The target is a peptidyl-prolyl cis-trans isomerase from Actinomycetes.

Target sequence: MRNSIKILTVATALVTGVSLAGCSSDDDSSTAKTTNSARSSAAAPTVDTRPECSVDAVTVTGDAGARPQITIPDDCAPPTQLLIKDITPGTGTEVAAGNDATVQYDLVTWSDKVEKDASWNRGEPFTVENVGQAQVIDGWNQGLIGLKEGGRRLLIVPPTLGYGRGGNGIKPNETLVFVIDAVSVAPGTAG

Starting binder sequence: MKAYLFYDEEEDTYLVVDADTRIAYEFDRELFRELYRELAVWFLEKYGRQIIVLSAYDYNKDLENPEDYEIDETQQEVFEFLLKKVLKRLAQ

Folding the sequences together gives this model.
Amino acid sequence: MRNSIKILTVATALVTGVSLAGCSSDDDSSTAKTTNSARSSAAAPTVDTRPECSVDAVTVTGDAGARPQITIPDDCAPPTQLLIKDITPGTGTEVAAGNDATVQYDLVTWSDKVEKDASWNRGEPFTVENVGQAQVIDGWNQGLIGLKEGGRRLLIVPPTLGYGRGGNGIKPNETLVFVIDAVSVAPGTAG
Amino acid sequence: MKAYLFYDEEEDTYLVVDADTRIAYEFDRELFRELYRELAVWFLEKYGRQIIVLSAYDYNKDLENPEDYEIDETQQEVFEFLLKKVLKRLAQ
């Protein structure tokens, strides 16, 4: 069912928390989300002396073509290099430099283990034009090469190949964990 | 204009909240896709890269702790863009 825009007051929309309501009262208590996200935050500036996680330390469940579940461990340091693992090998066209790749993706940030974005939430795949020289983070330009249509790939992206000093909801020095499904691969229009 | 974007997984809806007026605007996934396409064009023109991260807050979890919402300048501009587009559609 398609809805237009429904207008709510802040008291109605935000009252699910601990508002001291003088003018708004709902009989619907805030429903506790069944999603229990582990939260990890470190006080800066802590030097992490733990061994770096291998790519296999990150657990990905769910079949290719469905929204994944990504679990980041607590007992090793975030990797400092781009790590790549094909979770589901694809059988179709392989992404090469210059191709356009249409993908579904899910992003979880390492430090807090919070899903920051997912194309799955929008119900629409995302197209990367001119892979290798695309206007995306360097970790995608490097990490999408070789991914095949129908495949699912785990990318662990260090800050230097991601958002570096941060931005757009990403903290400085954040390691990014992507699960990416290649939906289709086409010859690039940018050449 | 200070705005926040939330996603309600249970209702499969998005809410953009105007912190100044304390009004929330709830809309469905289909309208969100239209707005996202407009956002993607604007973001690429302004920042020279495609938007990969659109950090919507969890409506059912994050509304309880508004002081925990630290938004950077880029994220603030993205949320403000969405609010302006929603308001424009309401004024039609």

Every structure and outcome here is computed rather than measured, with each effect judged by comparing predicted interfaces.

## Variant 1: Y36I

How does Y36I change affinity for the target? The prediction is a steep drop. The binder's Tyr36, in its first helix, rests against target Arg122, and with isoleucine no reliable binding arrangement emerges. A flat ring may suit the arginine better than a short, branched side chain.

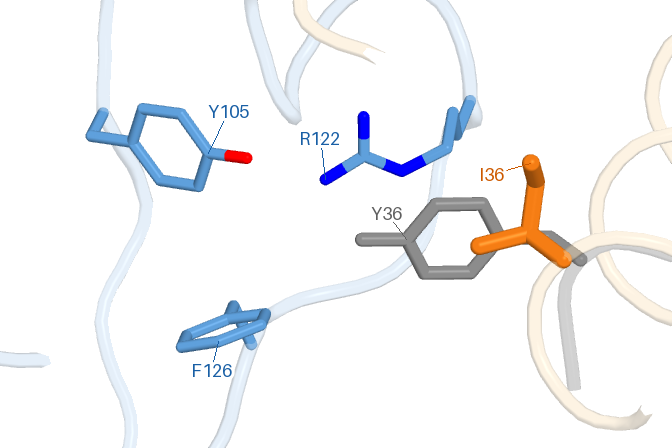
Y36I overlaid on the earlier pose, with the old side chain gray, the new one orange, and target Tyr105, Arg122 and Phe126 blue. These views use one predicted model apiece and draw its polar contacts as dashes; some don't hold up in repeat predictions, and the text doesn't count them.

## Variant 2: D72S

Is D72S affinity-enhancing, affinity-reducing or neutral? Strongly affinity-reducing, as modelled. The binder's loop residue Asp72 touches target Gly167 and hydrogen-bonds to the backbone of target Asn168 and Gly169. Serine, shorter and uncharged, probably cannot hold that loop as well, and the binder's placement becomes uncertain.

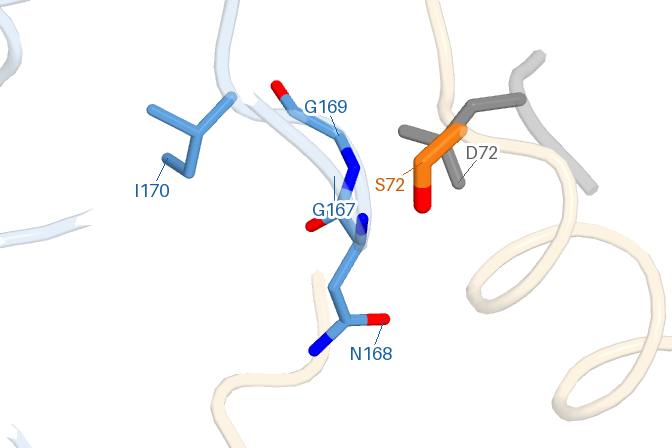
D72S overlaid on the earlier pose, beside target Gly167, Asn168 and Gly169.

## Variant 3: D28L+R33N+R89I

Does D28L+R33N+R89I hold the target more firmly than the running best, still the starting design? No, it is predicted to hold far less firmly. Binder Arg33 lies against target Arg122 and Glu124, while the other two positions only graze the target's N-terminus. No convincing complex forms, so the blame cannot be divided.

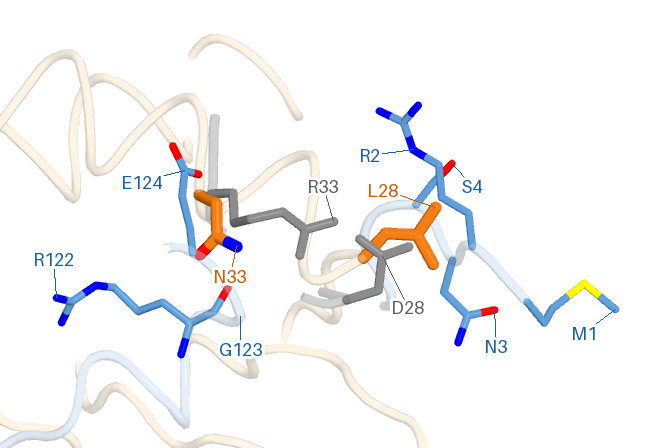
R33N and D28L overlaid on the earlier pose, with target Arg2, Asn3, Arg122 and Glu124.

## Variant 4: Y14W

Is Y14W expected to keep, gain or lose binding? It is expected to gain a great deal. On the binder's second strand, Trp14 keeps tyrosine's hydrogen bond to the backbone of target Asn121 and also presses against that residue. The larger ring plausibly helps by adding contact while still offering a hydrogen-bond donor.

Elsewhere, binder Glu9 and Arg33 gain salt bridges to target Arg67 and Glu124, respectively, and contacts around target Asn168 rearrange. Y14W is carried forward as the running best.

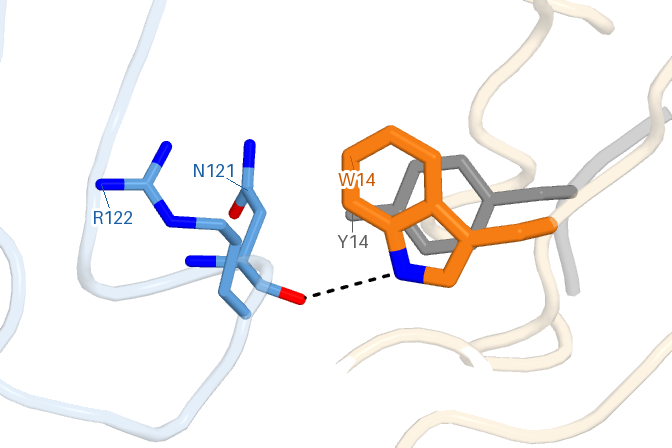
Y14W beside target Asn121 and Arg122.

## Variant 5: R29L

Does R29L send binding up, down or leave it flat? Far down, in the prediction. Arg29, in the binder's first helix, hydrogen-bonds to the backbone of target Trp120 and leans on target Arg122 and Gly123. Leucine's side chain cannot make that bond, which may be why no dependable pose appears.

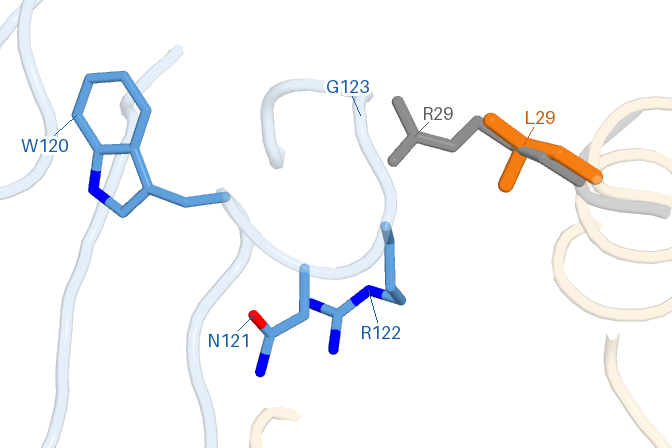
R29L with target Trp120, Arg122 and Gly123.

## Variant 6: Y25L+E26D+R49S

Does binding survive Y25L+E26D+R49S intact? No, it is predicted to weaken greatly. On the binder's third strand, Tyr25 covers target Ile5 and Ile7, and Glu26 pairs backbones with target Lys6. Binder Arg49 reaches target Gln135 and Asn168. All three side chains shrink, perhaps costing reach, and the complex is left unresolved.

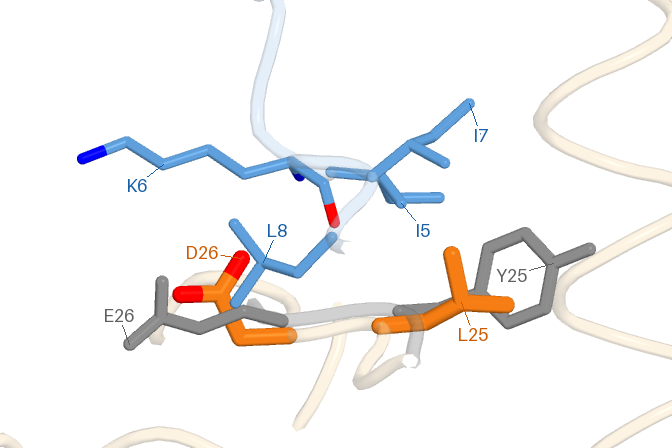
E26D and Y25L overlaid on the earlier pose, along target Ile5, Lys6, Ile7 and Leu8.

## Variant 7: L44K

What does L44K do to affinity? It lowers predicted affinity sharply. Leu44, in the binder's first helix, touches target Gln135, whereas lysine forms a salt bridge with target Glu129. Other contacts vanish, including binder Glu9's bridge to target Arg67, so the new charge pair apparently does not repay the losses.

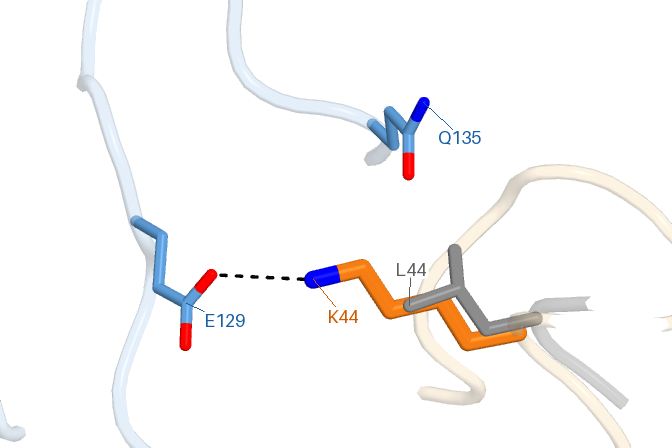
L44K with target Glu129 and Gln135.

## Variant 8: F6A+R22Y+D28F

Would F6A+R22Y+D28F enhance affinity, reduce it or leave it alone? It is computed to reduce it severely. Binder Arg22 pairs backbones with target Val10 and touches target Val15, while binder Phe6 and Asp28 make little or no contact. The variant has no trustworthy pose, leaving the cause open.

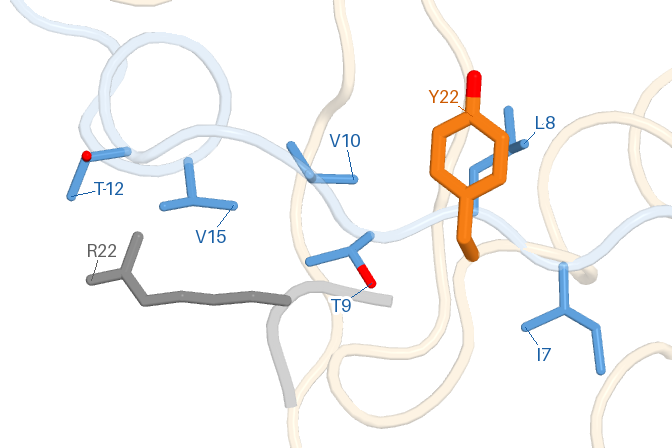
R22Y overlaid on the earlier pose, near target Thr9, Val10 and Val15.

## Variant 9: R37K+Q50Y+P66I

Is the target bound more firmly with R37K+Q50Y+P66I? No, much less firmly, as modelled. Binder Lys37 preserves the salt bridge to target Glu124. In the binder's loops, Tyr50 keeps the backbone pairing with target Gln135 but loses glutamine's hydrogen bond to target Thr127, and Ile66 gives up proline's contacts with target Gly17 and Val18. The pose also shifts, and any of the three could contribute.

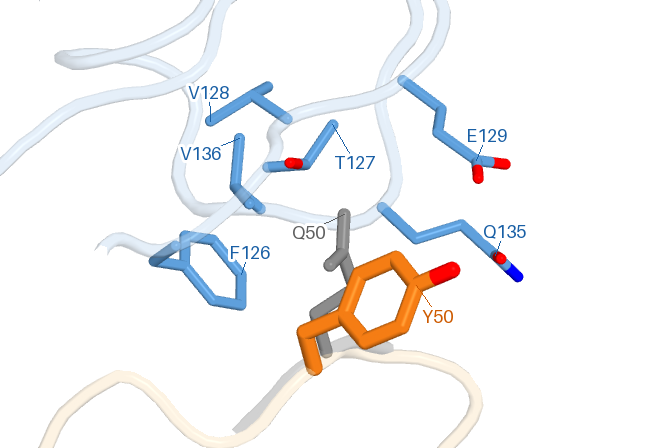
Q50Y among target Phe126, Thr127, Gln135 and Val136.

## Variant 10: D28E+E64R+D72N

Should D28E+E64R+D72N keep, gain or lose binding? A large loss is predicted. Binder positions 28 and 64 hardly meet the target either way, but Asn72 loses aspartate's hydrogen bonds to the backbone of target Asn168 and Gly169, and the binder moves. Together with D72S, this suggests that the site favors a carboxylate, though D72N is not tested alone.

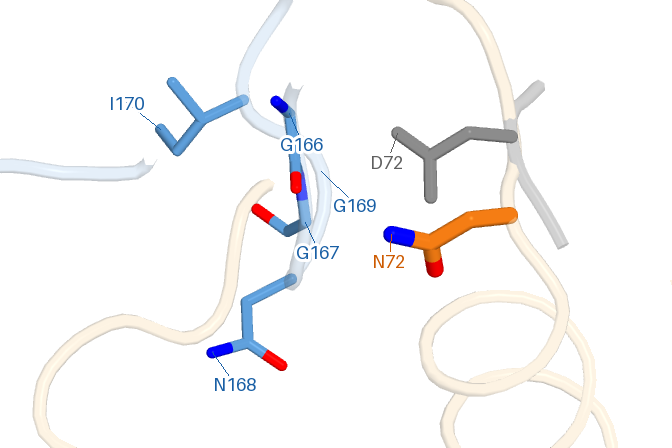
D72N beside target Gly167, Asn168 and Gly169.

## Variant 11: F32Y+V53A+L54F

Up, down or flat: where does F32Y+V53A+L54F take binding? Down, according to the prediction. Binder Tyr32 still meets target Arg122, and binder Phe54 keeps its backbone bond to target Asp117. Binder Ala53 gains a backbone bond to target Asn168 but no longer reaches target Leu107. Thinner hydrophobic packing is one possible explanation.

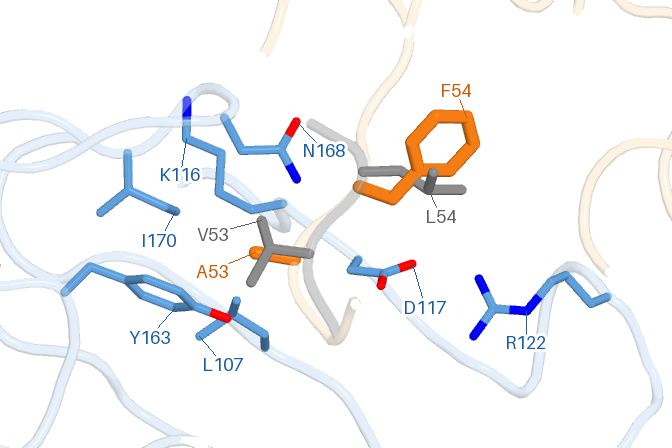
V53A and L54F with target Leu107, Asp117, Tyr163 and Asn168.

## Variant 12: E26L+A56T+L63M

Does binding come through E26L+A56T+L63M intact? No, modelled binding is much weaker. Binder Leu26 retains the strand pairing and adds contact with target Lys6 and Leu8, while the other two positions keep their partners. A few contacts elsewhere are exchanged, but nothing clearly explains so large a drop.

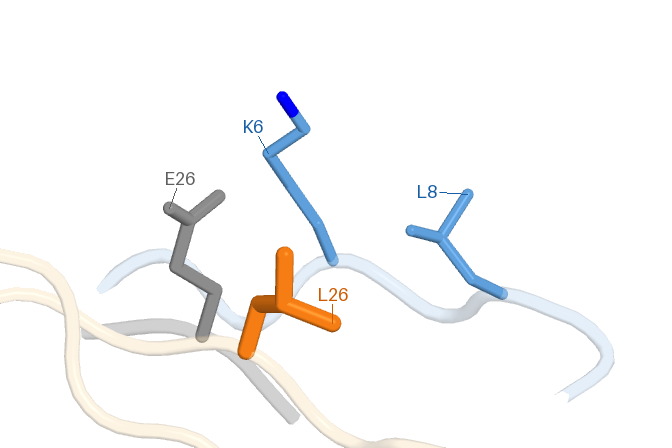
E26L beside target Lys6 and Leu8.

## Variant 13: R33M

How does affinity respond to R33M? It is predicted to fall a long way. Binder Arg33 hydrogen-bonds to the backbone of target Arg122 and forms a salt bridge with target Glu124. Methionine touches both but makes neither bond, suggesting that this helix position needs arginine's charged tip as well as its length.

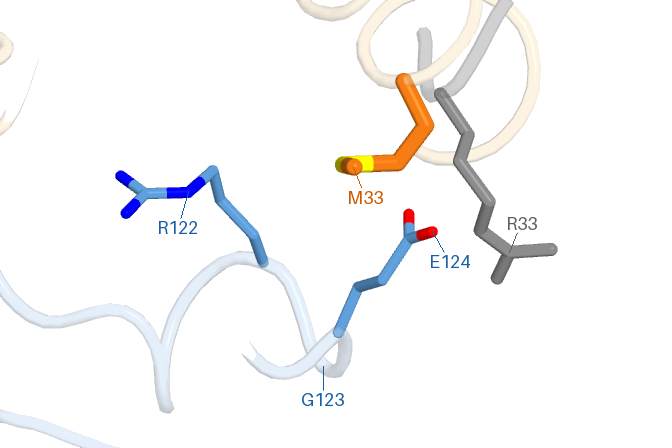
R33M with target Arg122, Gly123 and Glu124.

## Variant 14: E26D

Does E26D alone count as affinity-enhancing, affinity-reducing or neutral? Affinity-reducing, as computed, though less so than variant 6, which includes it. The backbone bond to target Lys6 remains, so local contacts do not explain the decline. Aspartate's poorer fit to β-strands may matter.

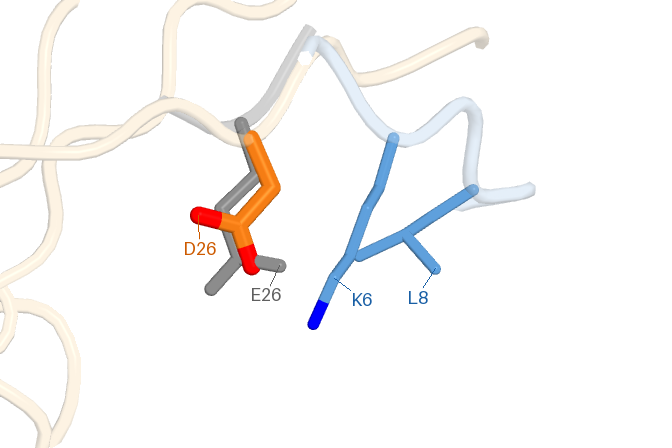
E26D beside target Lys6 and Leu8.

## Variant 15: A40L+F43Y+I51L

Does A40L+F43Y+I51L grip the target more firmly than the running best? Yes, a firmer grip is predicted. In the binder's first helix, Leu40 reaches target Phe126 where alanine has no steady contact, and Tyr43, with its added hydroxyl, hydrogen-bonds to target Asn168. In the following loop, Leu51 nestles against target Tyr105, Phe126 and Trp140, where isoleucine only skims the surface.

Better coverage of this aromatic patch and the new bond could both help, but no mutation can be credited separately. All three join Y14W in the running best.

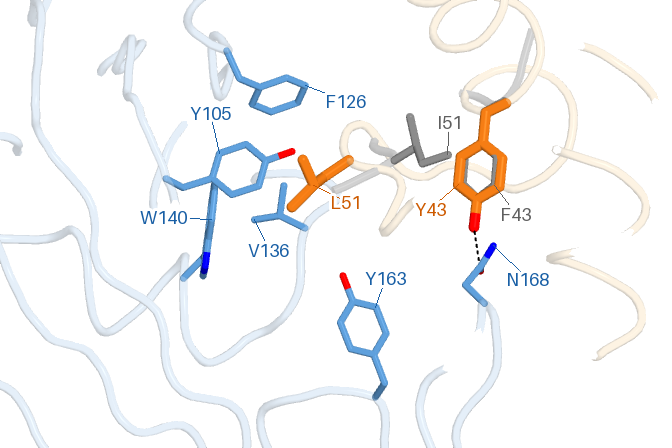
I51L and F43Y with target Tyr105, Phe126, Trp140 and Asn168.

## Variant 16: R33K+I52W+Y69F

Is R33K+I52W+Y69F likely to keep, gain or lose binding? It is expected to lose heavily. Binder Trp52 turns a glancing contact into broad packing against target residues including Phe126, Trp140 and Phe178, but the pose shifts. Binder Lys33 loses touch with target Glu124, and binder position 69 stays off the interface. The added bulk may come at the expense of fit elsewhere.

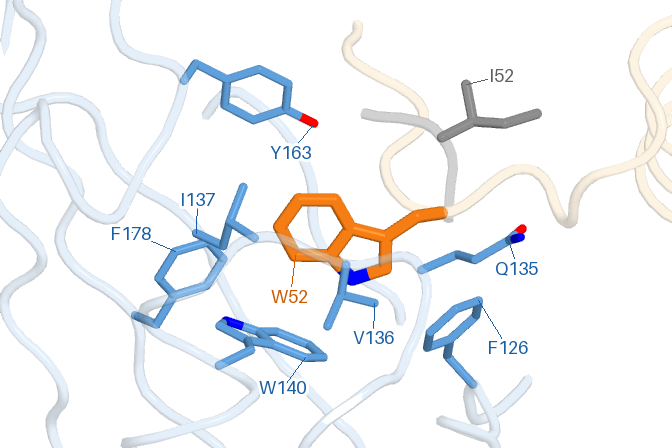
I52W among target Phe126, Ile137, Trp140, Tyr163 and Phe178.

## Variant 17: E9D+E26R+R37K

Is binding up, down or flat with E9D+E26R+R37K? Predicted binding is far down. The binder's shorter Asp9 and Lys37 lose the salt bridges to target Arg67 and Glu124, and its Arg26 no longer pairs with target Lys6 as the pose changes. Repulsion from that lysine is possible, but the effects cannot be separated.

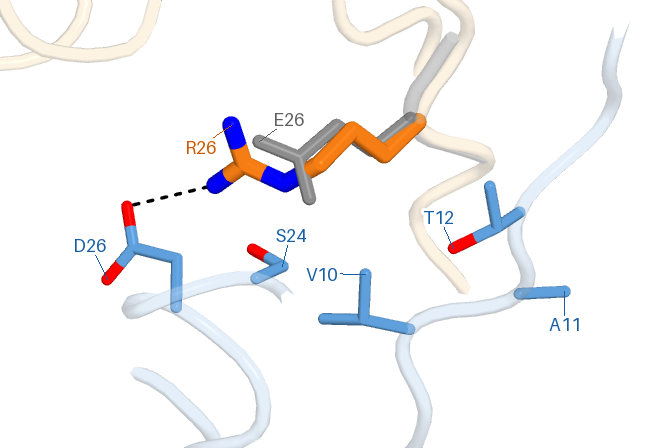
E26R with the old binder overlaid on the new pose, near target Val10, Thr12, Ser24 and Asp26.

## What this target wants

The best design overall carries Y14W+A40L+F43Y+I51L. Its interface is confidently modelled, and it is predicted to bind far better than the start.

Final sequence: MKAYLFYDEEEDTWLVVDADTRIAYEFDRELFRELYRELLVWYLEKYGRQLIVLSAYDYNKDLENPEDYEIDETQQEVFEFLLKKVLKRLAQ

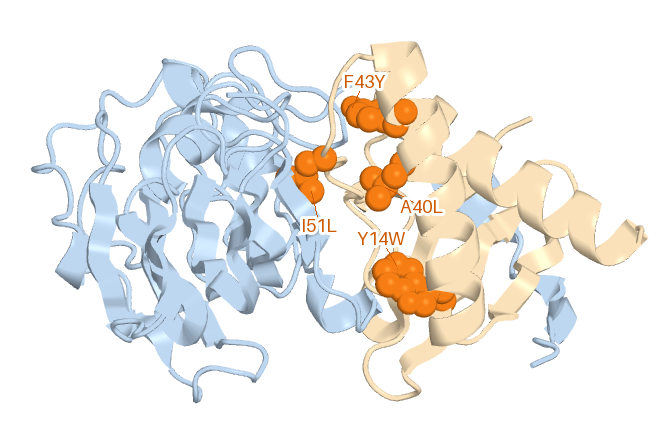
The final complex, with the target pale blue, the binder pale orange and the side chains changed from the start as orange spheres.

The predictions favor a binder that surrounds the target's Trp120 to Glu124 stretch with aromatic rings and arginines. Binder Trp14, Arg29, Arg33 and Tyr36 each have support from a single mutation, and binder Arg37 adds a salt bridge. At the target's Asn168 loop, they favor aspartate at binder position 72. As a group, binder Leu40 and Leu51 suit the aromatic patch around target Phe126, with binder Tyr43 supplying a hydrogen bond nearby. The binder's third strand pairs with the target's N-terminal strand, and fares best with glutamate at position 26.

The predictions disfavor replacing the binder's Arg29 or Arg33 with nonpolar residues, removing its ring at 36 or carboxylate at 72, and putting lysine at 44. Larger aromatics at binder positions 50 and 52 also fare poorly, though only tested alongside other mutations. A new salt bridge or extra packing can accompany a worse prediction, so each local gain needs weighing against what the rest of the interface loses.